The target was a glutathione S-transferase from flowering plants (Mesangiospermae).

Target sequence: MIIVQYVDETFTGPSILPTDAYERALARFWAVYVDDKWFGSLRGVAAGKTDAEKATALEGVTSGLALLEEAFEKLSKGKGFFGGDTIGYLDIALGSCLGWLRVTEKLSGMSIIDETKLPNIYAWSERFCSDPAVKELMPDTEKLFEFAKMLFAKMSGATAAAPPK

Starting antibody Fv, with the heavy and light chains each numbered sequentially: VH: QVQLQQSGAELVKPGASVKISCKASGVTSTNHWVNWVKQRPGKGLEWIGQINPSSGITNYNGKFKGKATLTADKSSSTAYMQLSSLSSEDSAVYFCARRDGPKGGTALAYWGQGTSVTVSS VL: DIQMTQTTSSLSASLGDRVTISCRASQDISIFVNWYQQKPDGTVKLLIYYKSKLASGVPSRFSGSGSGTDYSLTISNLEQEDIATYFCQQTLSMPLTFGGGTKLEIK

Computed backbone of the complex, before any changes:
Amino acid sequence: MIIVQYVDETFTGPSILPTDAYERALARFWAVYVDDKWFGSLRGVAAGKTDAEKATALEGVTSGLALLEEAFEKLSKGKGFFGGDTIGYLDIALGSCLGWLRVTEKLSGMSIIDETKLPNIYAWSERFCSDPAVKELMPDTEKLFEFAKMLFAKMSGATAAAPPK
Amino acid sequence: QVQLQQSGAELVKPGASVKISCKASGVTSTNHWVNWVKQRPGKGLEWIGQINPSSGITNYNGKFKGKATLTADKSSSTAYMQLSSLSSEDSAVYFCARRDGPKGGTALAYWGQGTSVTVSS
Amino acid sequence: DIQMTQTTSSLSASLGDRVTISCRASQDISIFVNWYQQKPDGTVKLLIYYKSKLASGVPSRFSGSGSGTDYSLTISNLEQEDIATYFCQQTLSMPLTFGGGTKLEIK
């Protein structure tokens, strides 16, 4: 999570990492998982060349979200963000992927963040996206969707390049 | 059907403590947060705090820190709230309420019948 | 703390009326609004969650709407059983907070 570490290092305000060492290690573990493995699966849903490859990538996306769903209560301590009362390191790591996750939902016709299956992640995503600081920084989903459609059409139905983060 | 049964009415003296129980039935999940809500006569609702009976994690409204203590007994599906150093301002009906598991988000889908606490000299 | 304000504490209406109960949040709370009904006997029931989703077993004459800081509960075709006090609640952040309530009476 180079971008998240850069943001934390350049701000003079409070750190977005937990003060407790164990909690900080957990936040970094999950953030590395999200950035390295899970996001690769997310890109694979759009980039897969066959139905089998897309299905495998989708399994990676949904299983990762299921793991985060189970971890949310413990990590958040029942509060609204992975960082507790306020947006923290893991929230930014996962939240930075929400734009493309929503594009992936539109392109696939699937509801990946499903309120019934992922109630914690669903509420979290709505809370994250409605945060005033996040609203000013997040890409417009409709513009990102139109950009992705243009890329897919240009590549003749082949998988598109991974979207920017 | 989820049902929440609270302990009976309490008449207590100032300075005493009281412990109210909230027993759940029809629930198999241990991840349902139990919330506590205060209503003084003719007044609105105030959220006191919540406890996860599975983990024991608690979150309190700062207004009630030091006044309310939330505990739970996972084996009996019972949550408790202890109110300490009672004064006339603590006279109220106290509700327990639970979310509908992972569904419905943070909404309090199930409510107990309320427990009346009266503090009198 | 996020404050929830129901400026109308009491409202009278006739059977069959469309009734709207308003709630204002001290900040944008997105979809994080619930509505509760408290009957005269003190029992409390969830009506609406996530701003506009109808809770199980709640009649379709109840609906919720709003955005930003302004939210409302609407009862179309008021019935006798709707005599109650109605509370909004925000769940965006802790502490969770309720509006002061709006008591609905039949003329």

All structures and binding outcomes described here were computed, and none was measured in an experiment.

The first variant combined heavy I57L + light I31T. Heavy I57, in CDR-H2, had rested against K77 in a target loop, while light I31, in CDR-L1, had lain against the helical target residues Y122 and E126. The pair was predicted to diminish binding sharply, and the starting design remained the running best. No reliable complex emerged from which to read new contacts. Leucine moves the branch point of isoleucine, and threonine is shorter and more polar, so either could have loosened the fit.

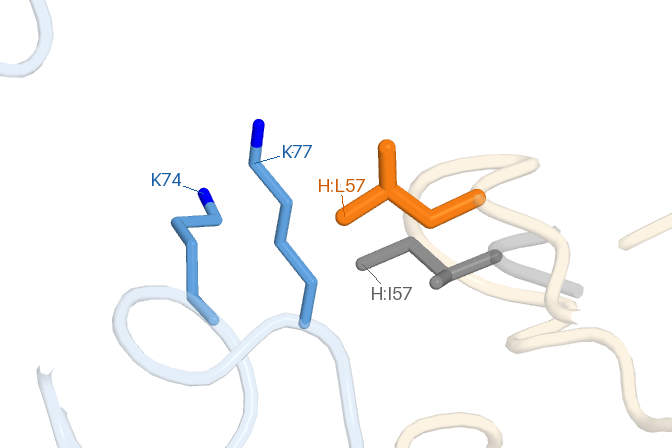
Heavy I57L near target K74 and K77, with the old side chain in gray, the new one in orange and target residues in blue. Here and below, any dashes link polar atoms that lie close in one sampled model; only those that persist from model to model count as bonds in the text.

Heavy R99K + light F32M altered a salt bridge and an aromatic contact. Heavy R99, in CDR-H3, had paired with target E73, and light F32, in CDR-L1, had covered target A123, E126 and R127 along a helix. A large loss of binding was predicted, and the variant was set aside. Its placement on the target was uncertain. Lysine keeps the charge of arginine but has less reach and no planar guanidinium group, while methionine stays hydrophobic but lacks a rigid ring. Either difference might have mattered.

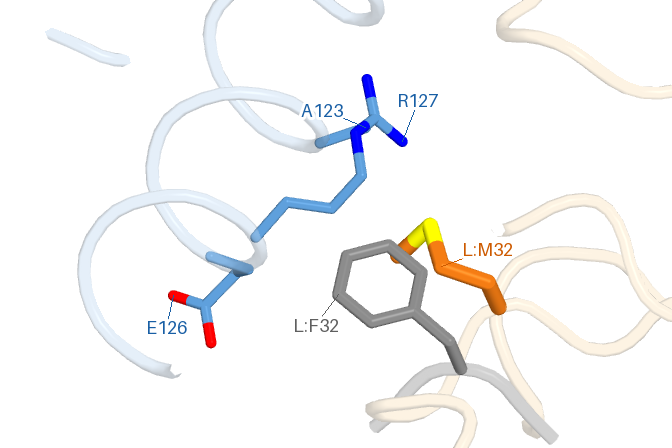
Light F32M beside target A123, E126 and R127.

In light K53S + light L92E, the residues replaced were a CDR-L2 lysine that formed a salt bridge with target E115 and a CDR-L3 leucine that leaned on target R127 and hydrogen-bonded to it through its own backbone. Together the substitutions were predicted to be very harmful, and neither was kept. The binding mode could not be established. Serine cannot sustain a salt bridge, and a glutamate near target R127, although complementary in charge, might have been repelled by neighbouring target E126.

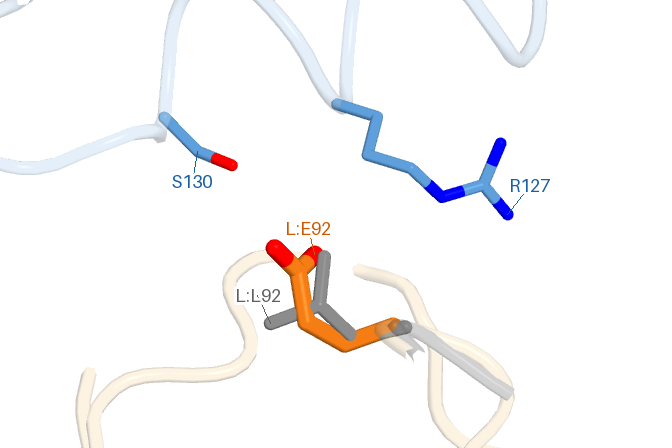
Light L92E near target R127 and S130, with the variant superimposed on the earlier design's pose.

Light I31Y, made alone, put an aromatic ring in place of the isoleucine that touched target Y122 and E126. It was predicted to diminish binding severely, leaving the running best unchanged. The model offered no dependable arrangement of the partners. Tyrosine may have been too bulky to sit against this helix. The earlier threonine result was compatible with a preference for a medium-sized aliphatic residue, though it was confounded by a second substitution.

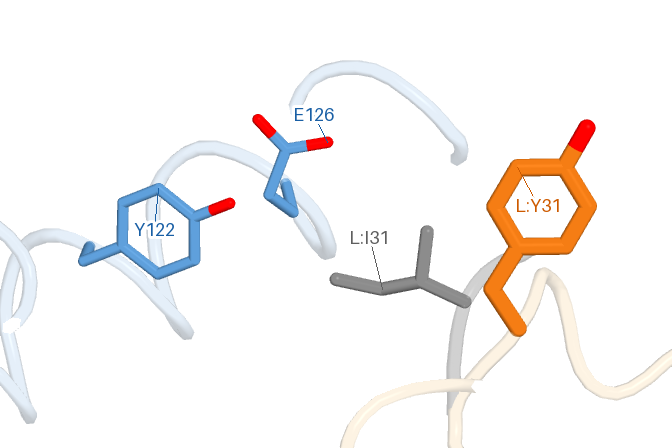
Light I31Y beside target Y122 and E126.

The next variant was light F32L + light Y49P. Light F32 had spanned target A123, E126 and R127, whereas light Y49, a framework residue just before CDR-L2, had only grazed target E115. This combination was predicted to be highly harmful and was dropped. It yielded no trustworthy docking geometry. Leucine offers less flat surface than phenylalanine, and proline, which restricts the backbone and lacks an amide hydrogen, could have distorted the base of CDR-L2. Their effects could not be separated.

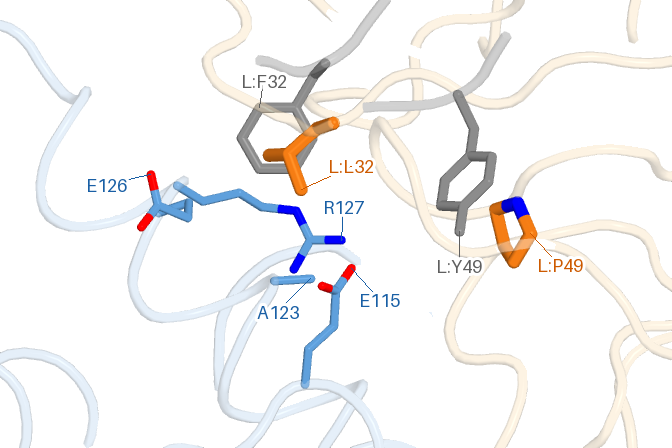
Light F32L + light Y49P with target E115, A123, E126 and R127.

Heavy N59Q lengthened a CDR-H2 side chain by one methylene group. The asparagine had hydrogen-bonded to the backbone of target K77 and lain against target K79. The substitution was predicted to diminish binding greatly, so the starting design stood. With no well-defined complex, the cause could only be inferred. A main-chain partner has little freedom to adjust, and the longer glutamine may have carried its amide beyond the position that the hydrogen bond required.

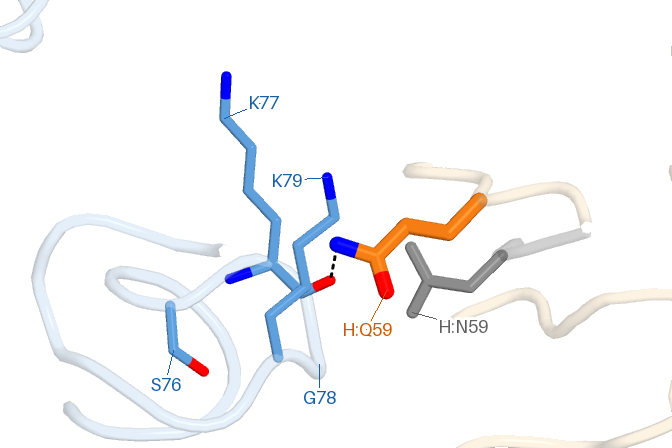
Heavy N59Q alongside target S76, K77, G78 and K79.

Heavy T106Y enlarged a CDR-H3 residue that had made only marginal contact with target R127. It was predicted to boost binding, and the variant became the running best. The tyrosine lay against target K79 and R127 and hydrogen-bonded to the backbone of target G78, K79 and G80. Elsewhere in CDR-H3, the backbone of heavy G104 gained a hydrogen bond to target E115. The ring probably filled space that threonine had left open between the target's loop and helix, where the long side chains of lysine and arginine offer good surfaces for an aromatic group.

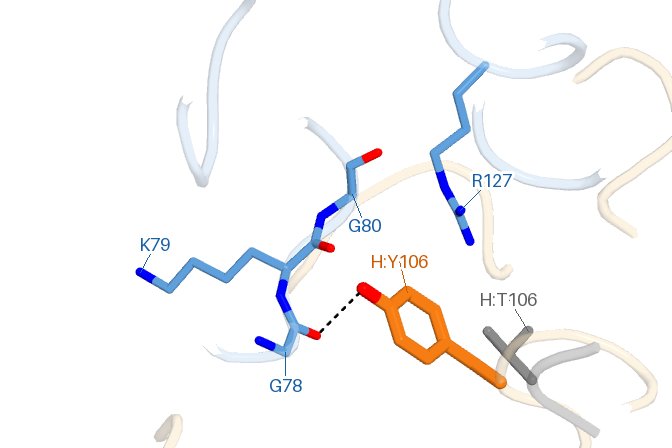
Heavy T106Y with target G78, K79, G80 and R127.

On this new background, light F32W + light Y50F exchanged aromatic residues for other aromatics. Light F32 had contacted target A123, E126 and R127, and light Y50, in CDR-L2, had rested on target E115 and Y122. The prediction was for greatly diminished binding, and the running best kept heavy T106Y alone. The variant could not be positioned with any certainty. Tryptophan may have crowded the helix, or the hydroxyl of light Y50 may have been useful beside target E115, although no hydrogen bond had been evident there.

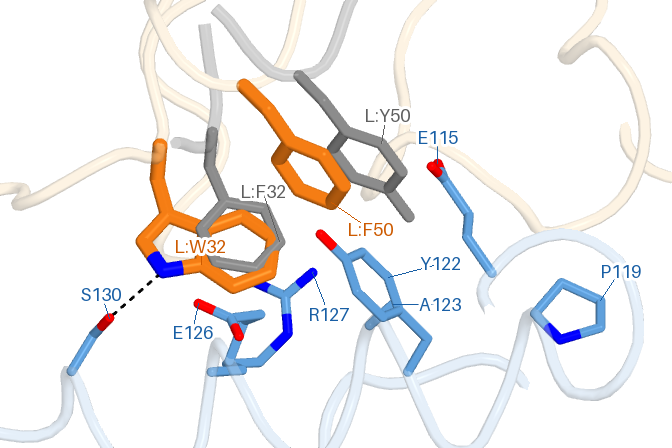
Light F32W + light Y50F among target E115, P119, Y122, A123, E126, R127 and S130.

Heavy Y106F + light I29V removed the hydroxyl from the newly introduced tyrosine and shortened a CDR-L1 residue that had no persistent contact with the target. The tyrosine had touched target K79 and R127 and hydrogen-bonded to the main chain of target G78, K79 and G80. The pair was predicted to be helpful, and both substitutions entered the running best. Phenylalanine gave up the hydrogen bonds but fitted against all of these target residues, while light V29 stayed out of contact. Light K53 settled against target E115, and heavy G104 lost its bond to that residue. The hydroxyl thus appeared dispensable, perhaps because burying it cost as much as its bonds returned. Valine might also have adjusted CDR-L1 from within, so neither substitution could be credited alone.

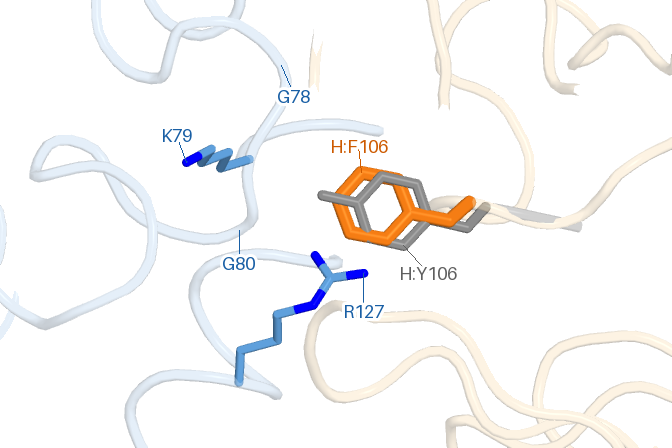
Heavy Y106F with target G78, K79, G80 and R127.

Light F32Q, a single substitution, placed a polar amide where the ring had covered target A123, E126 and R127. It was predicted to be strongly harmful and was not retained. Glutamine only brushed the same residues, and light K53 no longer lay snugly against target E115. Despite its charged residues, this patch seemed to favor a broad nonpolar face, which could cover the alanine and the aliphatic parts of its neighbours. Methionine, leucine and tryptophan had also fared poorly here, each with a second substitution, which was consistent with a need for the particular shape of phenylalanine.

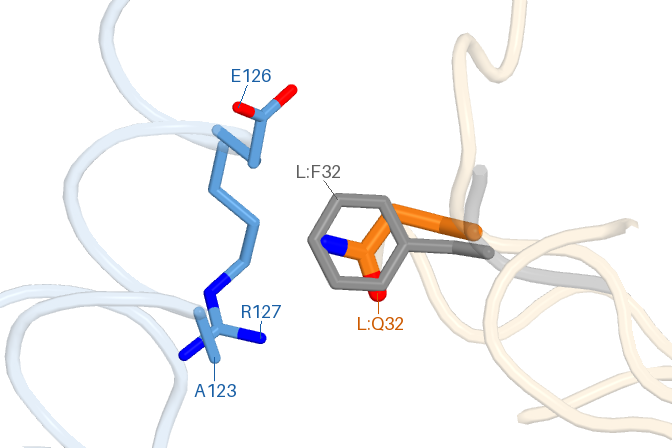
Light F32Q beside target A123, E126 and R127.

Light L92G removed the side chain that leaned on target R127, at a position whose backbone also hydrogen-bonded to that arginine. Binding was predicted to diminish, and the running best kept its leucine. Glycine preserved the backbone bond but lost the side-chain contact. The hydrogen bond from light S30 to target S130 also disappeared, as did the close fit of light K53 against target E115. Leucine probably supplied nonpolar cover for the arginine and steadied the neighbouring loops, a role that the earlier glutamate would also have filled poorly.

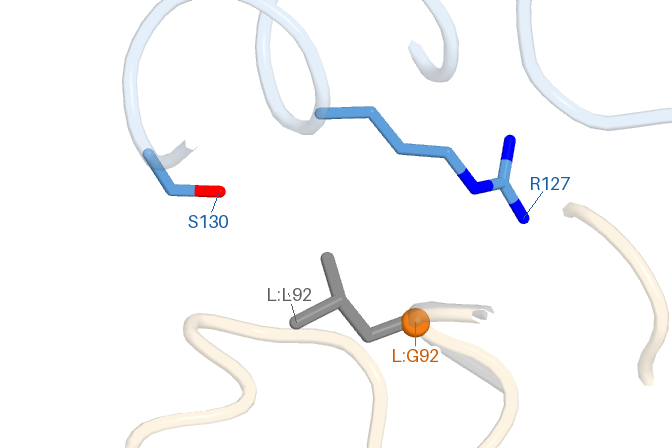
Light L92G near target R127 and S130.

Heavy P102K + light Y50P replaced the CDR-H3 proline that sat on target P119 and the tyrosine that lay on target E115 and Y122. The variant was predicted to diminish binding drastically and was discarded. The lysine merely skimmed target E115, T116 and P119, and the new proline made no lasting contact. Packing was also lost between heavy F106 and target G78, light I31 and target Y122, and light K53 and target E115. Removing a proline from one loop and adding one to another may have reshaped both, which would account for such widespread losses.

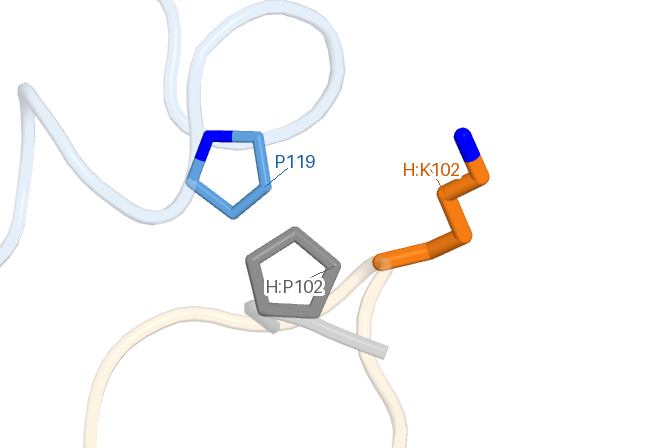
Heavy P102K near target P119, with the previous binder superimposed on the new pose.

In heavy G105T + light Y50R, a CDR-H3 glycine that lightly touched target A123 gained a side chain, and the tyrosine on target E115 and Y122 became an arginine. The combination was predicted to be harmful, and the running best was unchanged. Threonine found no steady partner, but arginine kept the packing of the tyrosine and added a salt bridge to target E115 and a hydrogen bond to the backbone of target P119. CDR-H3 contacts shifted as well: heavy R99 bonded to the backbone of target G78, the heavy G104 backbone bonded to target N120, and heavy K103 displaced heavy P102 on target P119. Light S30 lost its bond to target S130, and light K53 its packing on target E115. The contacts did not readily explain the outcome, though replacing glycine may have strained the loop.

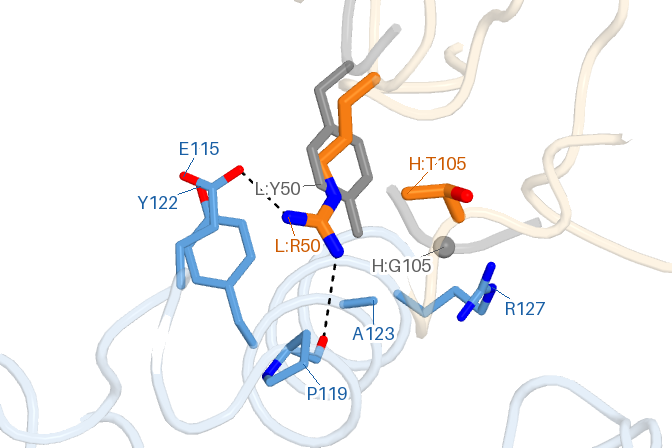
Heavy G105T + light Y50R with target E115, P119, Y122, A123 and R127.

Heavy G105R, on its own, introduced a long, charged side chain at the glycine bordering target A123. It was predicted to diminish binding heavily and was rejected. No credible bound structure was obtained. Considered with the threonine variant, the result suggested that this position lacked room for a side chain or needed a backbone conformation that glycine adopts most easily.

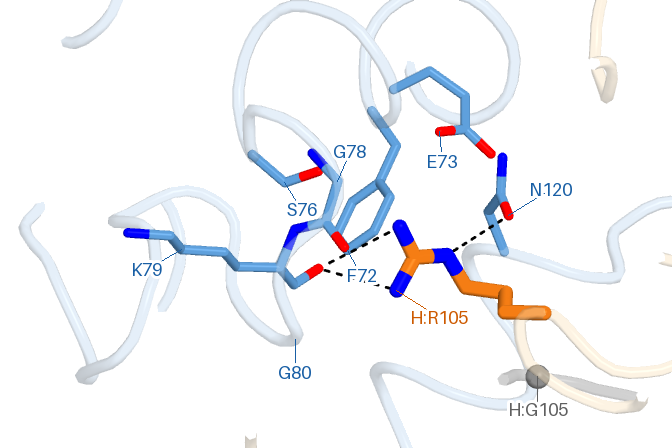
Heavy G105R with target F72, E73, S76, G78, K79, G80 and N120.

Light D28Y replaced the CDR-L1 aspartate that formed a salt bridge with target K135. The substitution was predicted to be harmless but to bring no clear gain, so the running best retained the aspartate. Tyrosine gave up the salt bridge and rested against target S130 instead. The new contact may have offset the old one, or the ion pair may have contributed little because it was exposed to solvent.

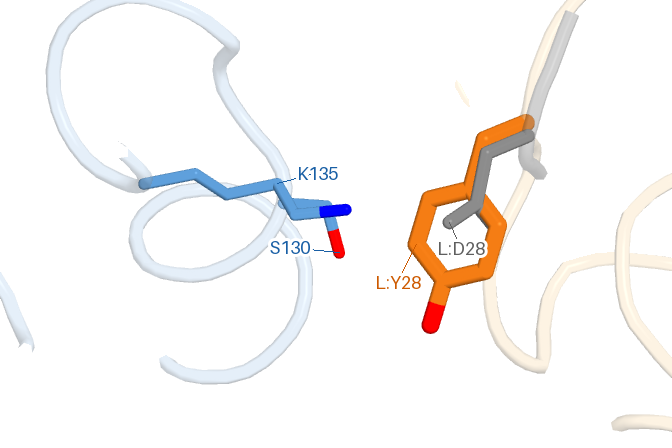
Light D28Y near target S130 and K135.

The best design overall therefore differed from the start by heavy T106F + light I29V. It was predicted to bind far better than the starting antibody, and its interface was modelled with confidence.

Final sequence: VH: QVQLQQSGAELVKPGASVKISCKASGVTSTNHWVNWVKQRPGKGLEWIGQINPSSGITNYNGKFKGKATLTADKSSSTAYMQLSSLSSEDSAVYFCARRDGPKGGFALAYWGQGTSVTVSS VL: DIQMTQTTSSLSASLGDRVTISCRASQDVSIFVNWYQQKPDGTVKLLIYYKSKLASGVPSRFSGSGSGTDYSLTISNLEQEDIATYFCQQTLSMPLTFGGGTKLEIK

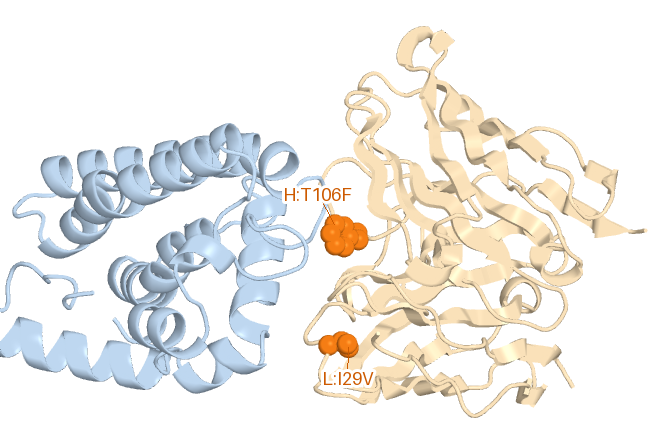
The final complex, with the target in pale blue, the binder in pale orange and the side chains that differ from the start as orange spheres.

Taken together, the predictions favored a binder that joined the target's K77 to G80 loop to the helical face around target R127. An aromatic ring at heavy 106 bridged these regions, with phenylalanine preferred when accompanied by light V29. On the helix, the favored side chains were nonpolar and closely sized: isoleucine at light 31, phenylalanine at light 32 and leucine at light 92, supported by backbone hydrogen bonds from light T91 and L92 to target R127. On the loop, the short amide of heavy N59 was preferred for reaching the target's main chain.

The best design also kept heavy R99 paired with target E73, light K53 and Y50 at target E115, and heavy P102 on target P119, although these were changed only in combinations. Heavy W33 and Q50 and light M94 contacted the target loop but were never varied. Light 28 accepted either aspartate or tyrosine. The predictions argued against replacing heavy G105, lengthening heavy N59, enlarging light I31, making light F32 polar or stripping the side chain from light L92 and, less certainly, against placing proline in or beside CDR-L2.